# Designing a nanobody against a universal stress protein

The target is a universal stress protein family protein from Actinomycetes.

Target sequence: MDTEESLDRMAEESEPAPATPGSIVVGHDGSADAQAALEMAMEMAGKLGRPVLMVRAWSIVTAPRPAAWSAGYVPPFDEFAAAVKEEMLRHAGPVAQKFPDVEISYLPVHAAPLKALVAISRDAYLLVLGTRGRGGLQGMRLGSVSGQCMRHGQCPVLVVRPQT

Starting nanobody, numbered sequentially along the chain: EVQLVESGGGLVQPGGSLTLSCAASGSTSSIEAMAWYRQAPGKKRELVAGIDNFGDTDYMDSVKGRFTISRDNAKNSVYLQMNSLRAEDTAVYYCAAFVFTRSTGKAYWGQGTLVTVSS

In silico complex, binder last:
């Protein structure tokens, strides 16, 4: 009985790893608002002497689309996670270069954004989010996720507005 | 372990509309996403639209604004609303359901339903 549950990692949503205690966690969906949030998180991390954990919640639809998805092949979980991490690195590079003394780690999570971020907030010093979600993607944006993280998060939450 | 049954194909005039349906049965709780593909004669199968368990959707560029994918979880069904149909939309449309594990990915396919857009 427990053997099937312990061995069956197929089709299950990944449970996010806890943040290193004291980290500043930034939820990042690849949007322009998420880039602003990352920059603020990195600046604060430098001033506070804390590491940053960049978290990207992903699904088969929202992940970077390997050519195989378009051809009707779905890659395994590990290939999706690797592709998501490569995209995270590409988005973070320009920002991280501005803050070379700040340690940053990258965590792709196969989960709904709210579930992932609330779970990770248990050990975070601060959770940093943008106001809106991914450009060109429909539906519930980080605005809804941001509001629910303020209600259900287990650490202080900072919502970063885009500056004009 | 997932069975997929498409319906709703047929003959339609240019500018017309059709709704395709795909009902899933079997181990449906393990499905991570469902999608519609199409294949015209002499062409490769191409992704038309996809929807995942979180409700996120994606569309090929040529159907954006004309096609809408939706899901009814209570019926384990996915739908493709096709509006403003064109001759180029003529194809066999296939429903797919995707299950993946840590080290493998698996797709289940329906038998297909023909959509013909012709005067």
């Amino acid at each position: 009985m427990d053997t099937e549950e312990s061995l069956d990692r197929m089709a299950e949503e990944s449970e996010p790893a806890p943040a290193t205690p004291g980290s500043i966690v930034v939820g990042h969906d690849g949007s322009a608002d998420a880039q602003a949030a990352l920059e603020m998180a990195m600046e604060m991390a430098g001033k506070l002497g804390r590491p940053v954990l960049m978290v990207r919640a992903w699904s088969i639809v929202t992940a970077p689309r390997p050519a195989a998805w378009s051809a009707g092949y779905v890659p395994p979980f590990d290939e999706f996670a690797a592709a998501v991490k490569e995209e995270m690195l590409r988005h973070a590079g320009p920002v991280a270069q501005k803050f070379p003394d700040v340690e940053i780690s990258y965590l792709p999570v196969h989960a709904a954004p709210l579930k992932a971020l609330v779970a990770i907030s248990r050990d975070a010093y601060l959770l940093v989010l943008g106001t809106r979600g991914r450009g060109g993607l429909q539906g519930m944006r980080l605005g809804s996720v941001s509001g629910q993280c303020m209600r259900h998060g287990q650490c202080p939450v900072l919502v970063v507005r885009p500056q004009t | 372990e997932v069975q997929l049954v498409e319906s709703g194909g047929g003959l339609v005039q240019p500018g017309g509309s059709l709704t395709l349906s795909c009902a899933a049965s079997g181990s449906t709780s393990s499905i991570e996403a469902m999608a519609w593909y199409r294949q015209a004669p002499g062409k490769k199968r191409e992704l038309v639209a996809g929807i995942d368990n979180f409700g996120d959707t994606d569309y090929m560029d040529s159907v954006k604004g004309r096609f809408t994918i939706s899901r009814d979880n209570a019926k384990n069904s996915v739908y493709l609303q096709m509006n403003s149909l064109r001759a180029e939309d003529t194809a066999v449309y296939y429903c797919a359901a995707f299950v993946f594990t840590r080290s493998t990915g698996k797709a289940y396919w329906g038998q297909g339903t023909l959509v013909t857009v012709s005067s």

All structures and binding outcomes here are computed predictions, not laboratory measurements.

## 1. E32Y+F100G

Problem: Binder E32 in CDR1 grazes target I60 and H110, while binder F100 in CDR3 rests against target W58, F77 and H110. Would you call E32Y+F100G a gain or a loss for binding?

Solution: A predicted loss, with no reliable placement on the target. Removing the large ring at 100 is a plausible cause, but the pair does not separate the substitutions.

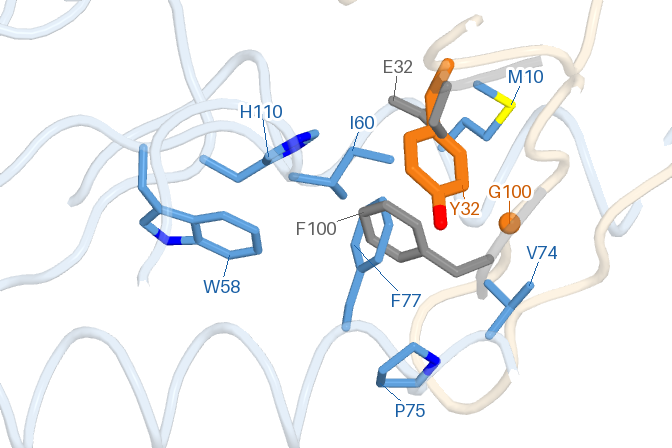
E32Y+F100G near target W58, I60, F77 and H110, with old side chains gray, new ones orange and target residues blue. The close-ups each come from a single predicted structure, whose polar contacts are dashed; a bond that most other predictions lack is treated as absent in the text.

## 2. F98W+S103N

Problem: In the binder's CDR3, F98 lies against target I60, W69 and V74, and S103 brushes target P76. How should F98W+S103N rank against the working design, still the starting sequence?

Solution: Below it in predicted binding, and the arrangement of the complex is uncertain. Tryptophan may crowd this hydrophobic patch, though S103N could contribute.

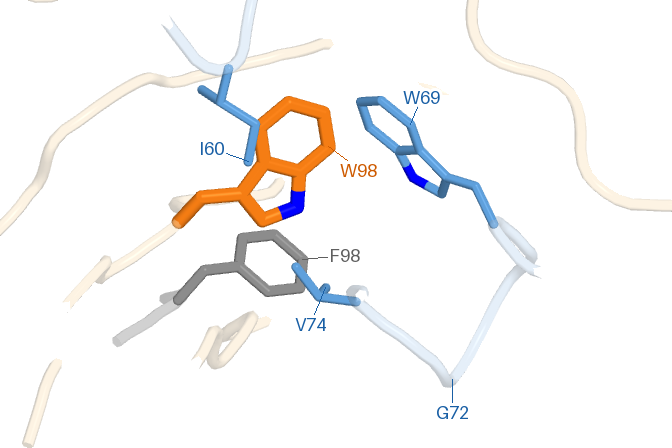
F98W among target I60, W69, G72 and V74.

## 3. F54H+K106I

Problem: Binder F54 in CDR2 covers target S59, A111 and A112, and binder K106 in CDR3 just reaches target V74. Does F54H+K106I improve the fit?

Solution: No, predicted binding worsens, and no clear pose emerges. Histidine may be too polar for the two target alanines, but either substitution could be responsible.

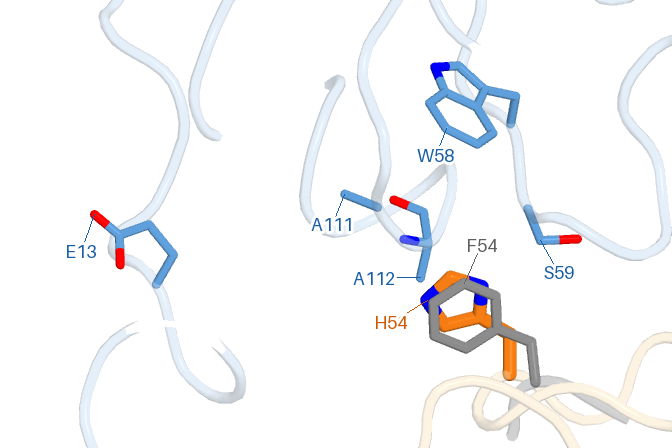
F54H beside target S59, A111 and A112.

## 4. F54V

Problem: If F54V alone replaces the binder's ring over target S59, A111 and A112, is the complex more or less stable?

Solution: Less stable, by prediction, with no dependable pose. Valine is hydrophobic but may be too short to reach these small target side chains.

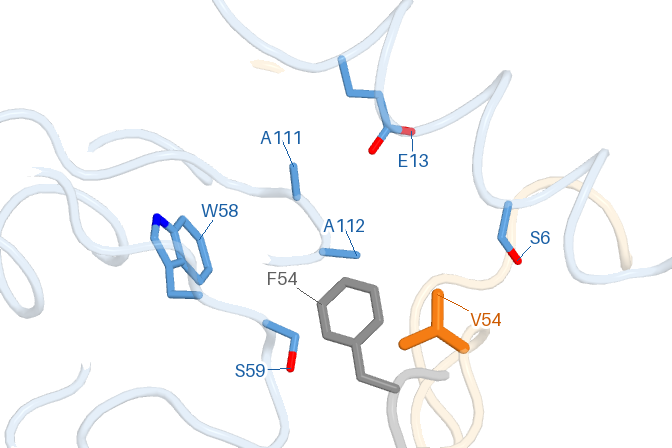
F54V near target W58, S59, A111 and A112.

## 5. T101V

Problem: Binder T101 in CDR3 shares a backbone-to-backbone hydrogen bond with target F77. Where does T101V land relative to the working design?

Solution: On par in the prediction, so it is not kept. The pose shifts, V101 has no lasting contact, and binder S103 takes over the bond to target F77. Binder Y37 and L47 lose their interactions with target W69, and binder R102 loses its backbone bond to target D78. The contacts do not explain why these losses cost so little.

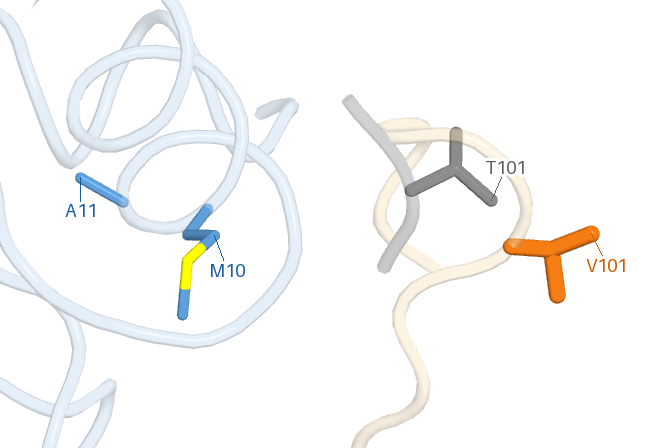
T101V with target M10 and A11.

## 6. F100M

Problem: Binder F100 presses its ring against target W58, F77 and H110. In your view, is F100M a gain or a loss?

Solution: A predicted gain, and this mutant becomes the working design. M100 contacts target I60, V74, F77 and F80. Binder E32 now meets target F77, binder D56 meets target S59, and binder D52 hydrogen-bonds to the backbone of target I60, although binder F98 leaves that residue. Flexible methionine probably fits this hydrophobic cluster better than a rigid ring.

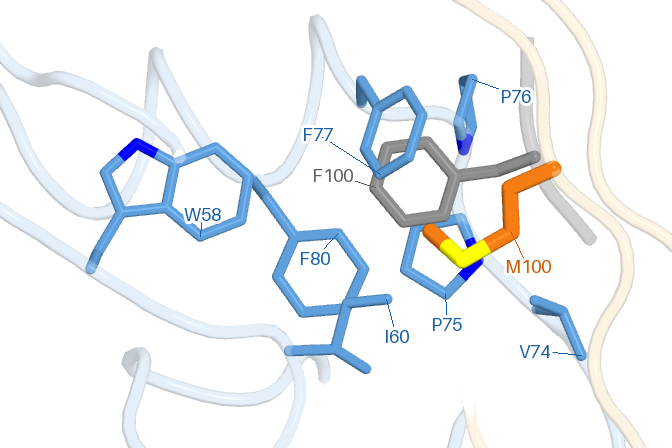
F100M among target I60, V74, F77 and F80.

## 7. T101V+R102L

Problem: Binder T101 and R102 in CDR3 form backbone-to-backbone hydrogen bonds with target F77 and D78, respectively. How does T101V+R102L rank against the working design?

Solution: Far below it in predicted binding, without a trustworthy pose. T101V alone is tolerated in the starting design, so suspicion falls on R102L, which removes a positive charge beside acidic target D78. A joint effect remains possible.

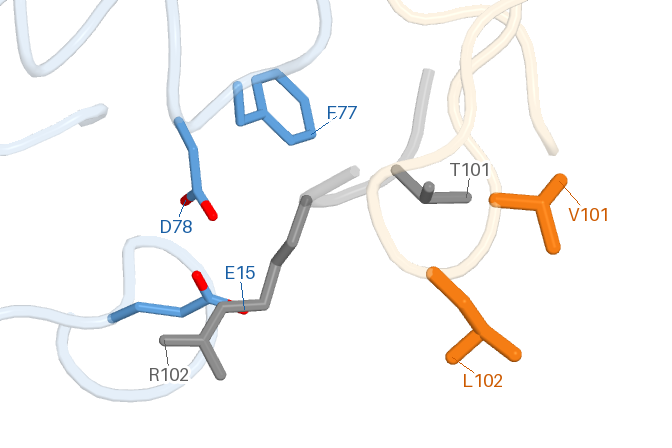
T101V+R102L overlaid on the earlier pose, near target F77 and D78.

## 8. E32Y

Problem: Binder E32 in CDR1 now leans on target F77. Does E32Y improve complementarity?

Solution: No, predicted binding is about unchanged, and the working design stays. The nanobody is modelled in a different pose, with Y32 against target L89, so this says little about tyrosine at the original site.

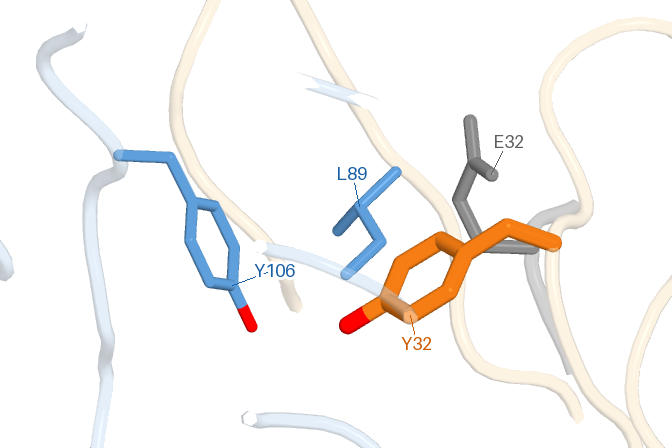
E32Y near target L89 and Y106, with the old binder overlaid on the new pose.

## 9. D58G+M100G

Problem: Binder D58 in CDR2 forms a salt bridge with target R65, and binder M100 sits among target I60, V74, F77 and F80. Would D58G+M100G make the complex more or less stable?

Solution: It is predicted to be far less stable, and no convincing arrangement appears. Losing both a charge pair and hydrophobic packing is the likely reason, with each share unknown.

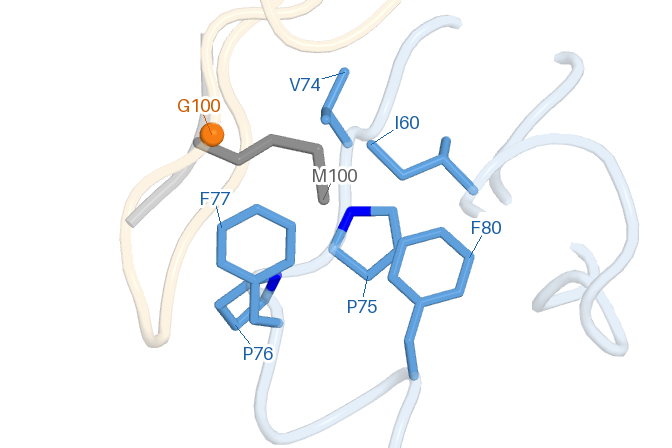
M100G overlaid on the earlier pose, among target I60, V74, F77 and F80.

## 10. F54I+T104W

Problem: Binder F54 now contacts target S59, H110 and A111, while binder T104 in CDR3 skims target P76. Where does F54I+T104W land?

Solution: On par with the working design in predicted binding, and it is not adopted. I54 keeps those contacts and adds target A112, W104 only brushes target E5 and P76, and binder R102 gains a salt bridge to target D78. A sufficiently large aliphatic side chain can apparently stand in for the ring at 54, at least in this pairing.

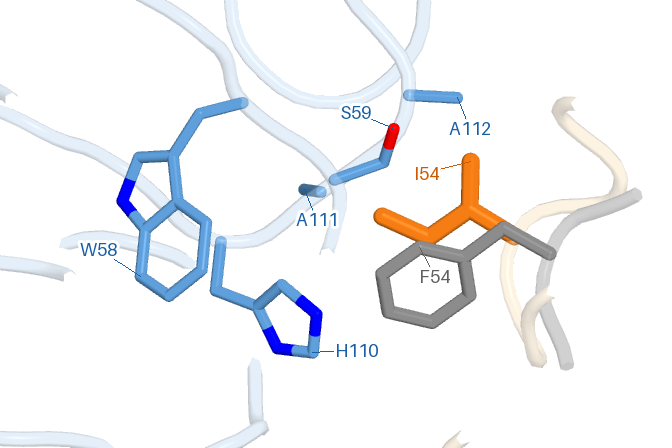
F54I beside target S59, H110, A111 and A112.

## 11. D52M+D58Y

Problem: Binder D52 in CDR2 hydrogen-bonds to target S59 and the backbone of target I60, and rests on target V61. Binder D58 pairs with target R65. Is D52M+D58Y a gain or a loss?

Solution: A large predicted loss, leaving the pose unresolved. Methionine cannot replace the carboxylate's hydrogen bonds, nor tyrosine the salt bridge, so either or both may be to blame.

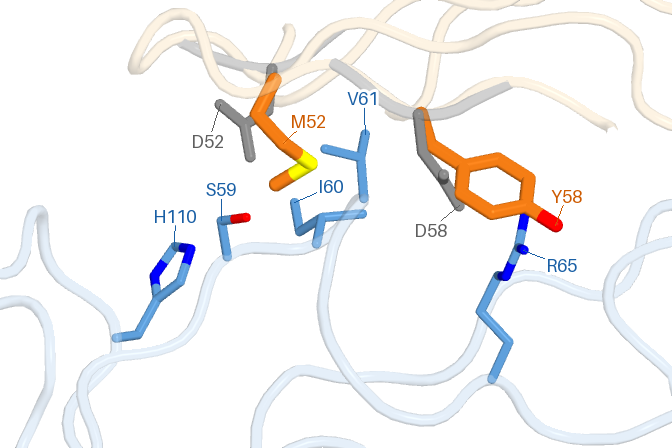
D52M+D58Y overlaid on the earlier pose, near target S59, I60, V61 and R65.

## 12. F98D

Problem: Binder F98 in CDR3 lies against target W69 and V74. How should F98D rank against the working design?

Solution: Far below it, by prediction, with no reliable docking. Aspartate probably gives up the packing and places a charge against a nonpolar surface.

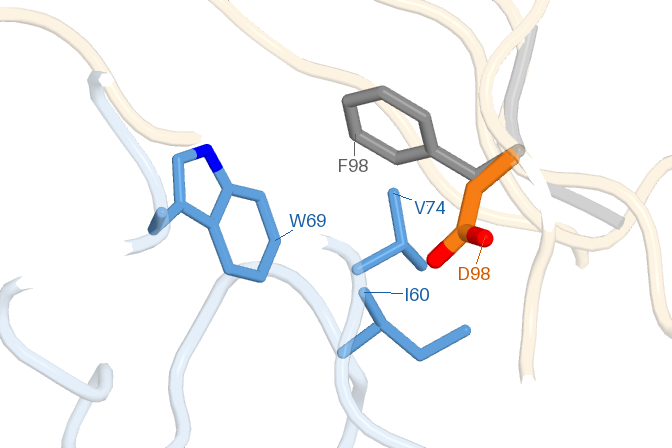
F98D overlaid on the earlier pose, near target I60, W69 and V74.

## 13. K106I

Problem: Binder K106 in CDR3 makes only glancing contact with target V74. Does K106I improve the fit?

Solution: No, modelled binding is about the same, and the substitution is set aside. I106 still only grazes target V74, while binder Y37 and L47 lose their interactions with target W69. The position seems too peripheral to reward a hydrophobic side chain.

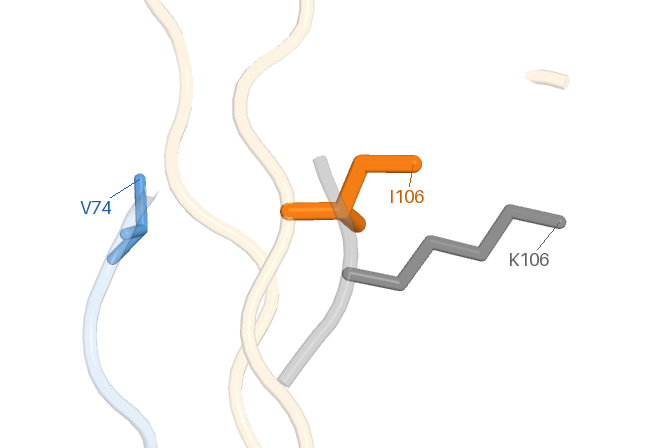
K106I beside target V74.

## 14. E32Y+K106S

Problem: Binder E32 rests on target F77, and binder K106 skirts target V74. With E32Y+K106S, would the complex be more or less stable?

Solution: More stable in the prediction, so both substitutions join F100M in the working design. In a shifted pose, Y32 contacts target F77 and H110, while S106 has no steady partner. Binder R102 gains a salt bridge to target D78, binder L47 and F98 reach target S70 and G72, respectively, and binder D56 stops packing against target S59. Aromatic packing by Y32 may help, but E32Y alone gives no predicted gain, so K106S or the combination appears to matter.

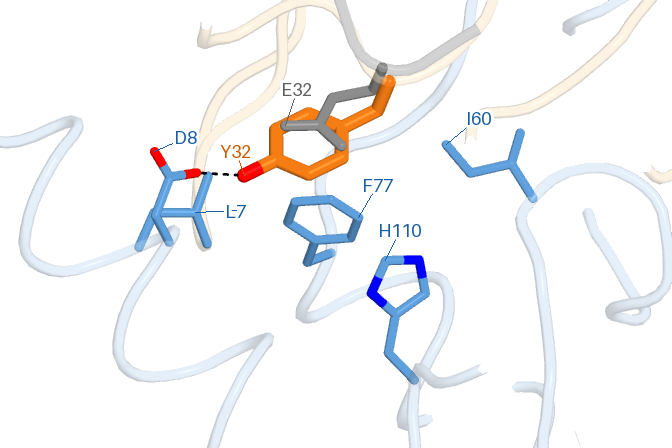
E32Y near target I60, F77 and H110.

## 15. G105K+A107S

Problem: In the binder's CDR3, G105 lightly touches target V74 and P76, and A107 brushes target G72. Where does G105K+A107S land relative to the working design?

Solution: Far below it in predicted binding, with no credible pose. Such light contacts do not explain the drop. The loop may need glycine's flexibility or small size, though A107S cannot be excluded.

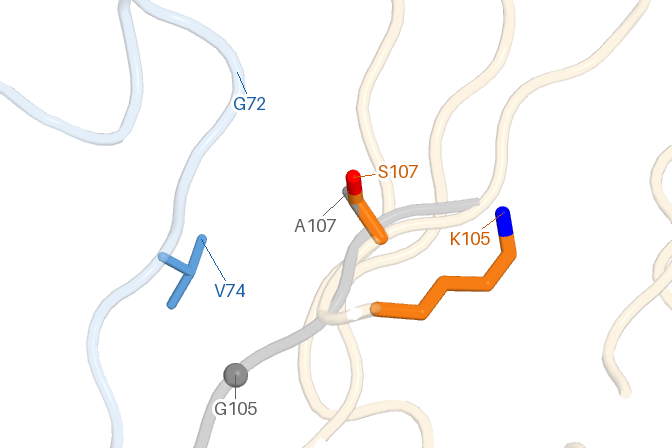
G105K+A107S overlaid on the earlier pose, near target G72 and V74.

## 16. M100G

Problem: Binder M100 nestles among target I60, V74, F77 and F80. Would you expect a gain or a loss from M100G alone?

Solution: A large predicted loss, and the nanobody cannot be placed with confidence. This single substitution isolates the methionine, whose removal probably leaves the hydrophobic cluster unfilled and loosens CDR3.

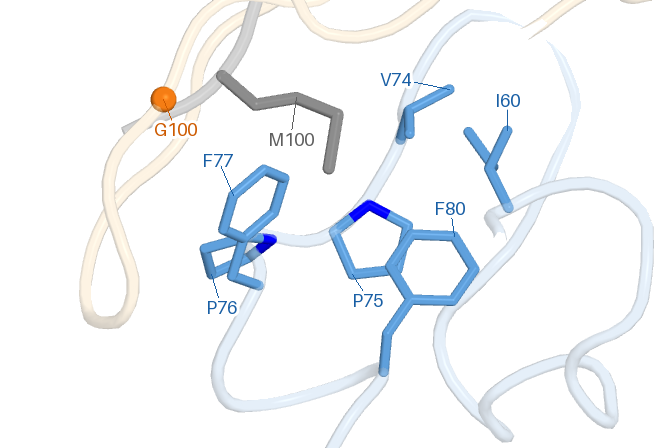
M100G among target I60, V74, F77 and F80.

## 17. G50M

Problem: Binder G50 in CDR2 scarcely reaches target W69. How does G50M rank against the working design?

Solution: Above it in predicted binding, and G50M is carried forward. M50 lies against target V61 and W69. The pose shifts, binder A33 leaves target W69, and binder Y37 loses its hydrogen bond to that residue's backbone and its contact with target G72. Filling the space beside two hydrophobic residues apparently outweighs those losses.

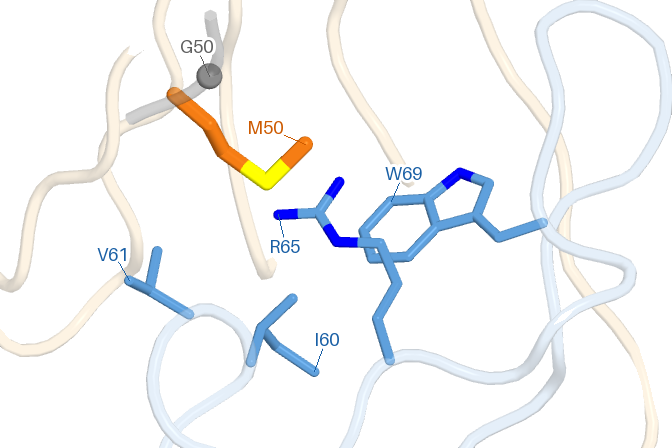
G50M near target V61 and W69.

## 18. Y32E+M100G

Problem: Binder Y32 now contacts target A11, F77 and H110, and binder M100 contacts target I60, W69, V74 and F80. Does Y32E+M100G improve complementarity?

Solution: No, predicted binding is far worse. E32 keeps only target F77, which G100 merely grazes. Binder D52 gains packing against target S59 but loses its bonds to the backbone of target I60 and V61, and binder F54 leaves target H110. Given its effect alone, M100G probably accounts for much of the damage.

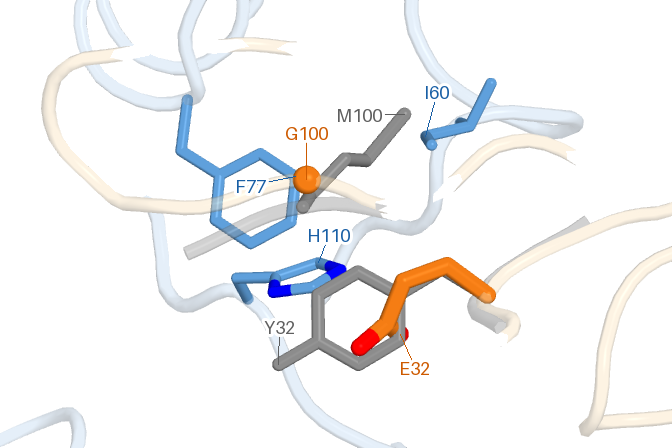
Y32E+M100G near target I60, F77 and H110, with the old binder overlaid on the new pose.

## What this target wants

The best design is E32Y+G50M+F100M+K106S. It is predicted to bind far better than the start, with moderate confidence in its interface.

Final sequence: EVQLVESGGGLVQPGGSLTLSCAASGSTSSIYAMAWYRQAPGKKRELVAMIDNFGDTDYMDSVKGRFTISRDNAKNSVYLQMNSLRAEDTAVYYCAAFVMTRSTGSAYWGQGTLVTVSS

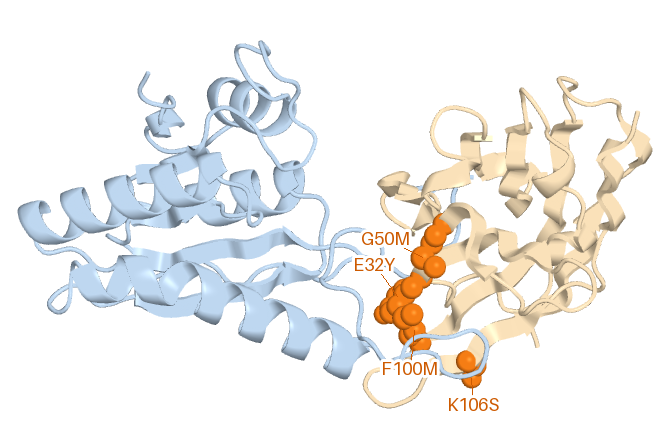
The final complex, with the target pale blue, the binder pale orange and side chains that differ from the start as orange spheres.

The predictions favor a hydrophobic center: methionine at binder 50 and 100 and phenylalanine at 98, together covering target I60, V61, W69, V74 and F80. Beside it, they favor a sizeable hydrophobic residue at binder 54, and binder Y32 against target F77 and H110 when paired with binder S106.

The favored designs also retain polar anchors. Binder D52 hydrogen-bonds to target S59 and the adjacent backbone, binder D58 pairs with target R65, and binder T101 and R102 bond to the backbone of target F77 and D78, with R102 adding a salt bridge. The evidence for the three charged anchors comes only from double mutants.

The predictions argue against glycine at binder 100, aspartate at 98 and valine at 54. Less certainly, they disfavor tryptophan at 98, histidine at 54 and lysine at 105.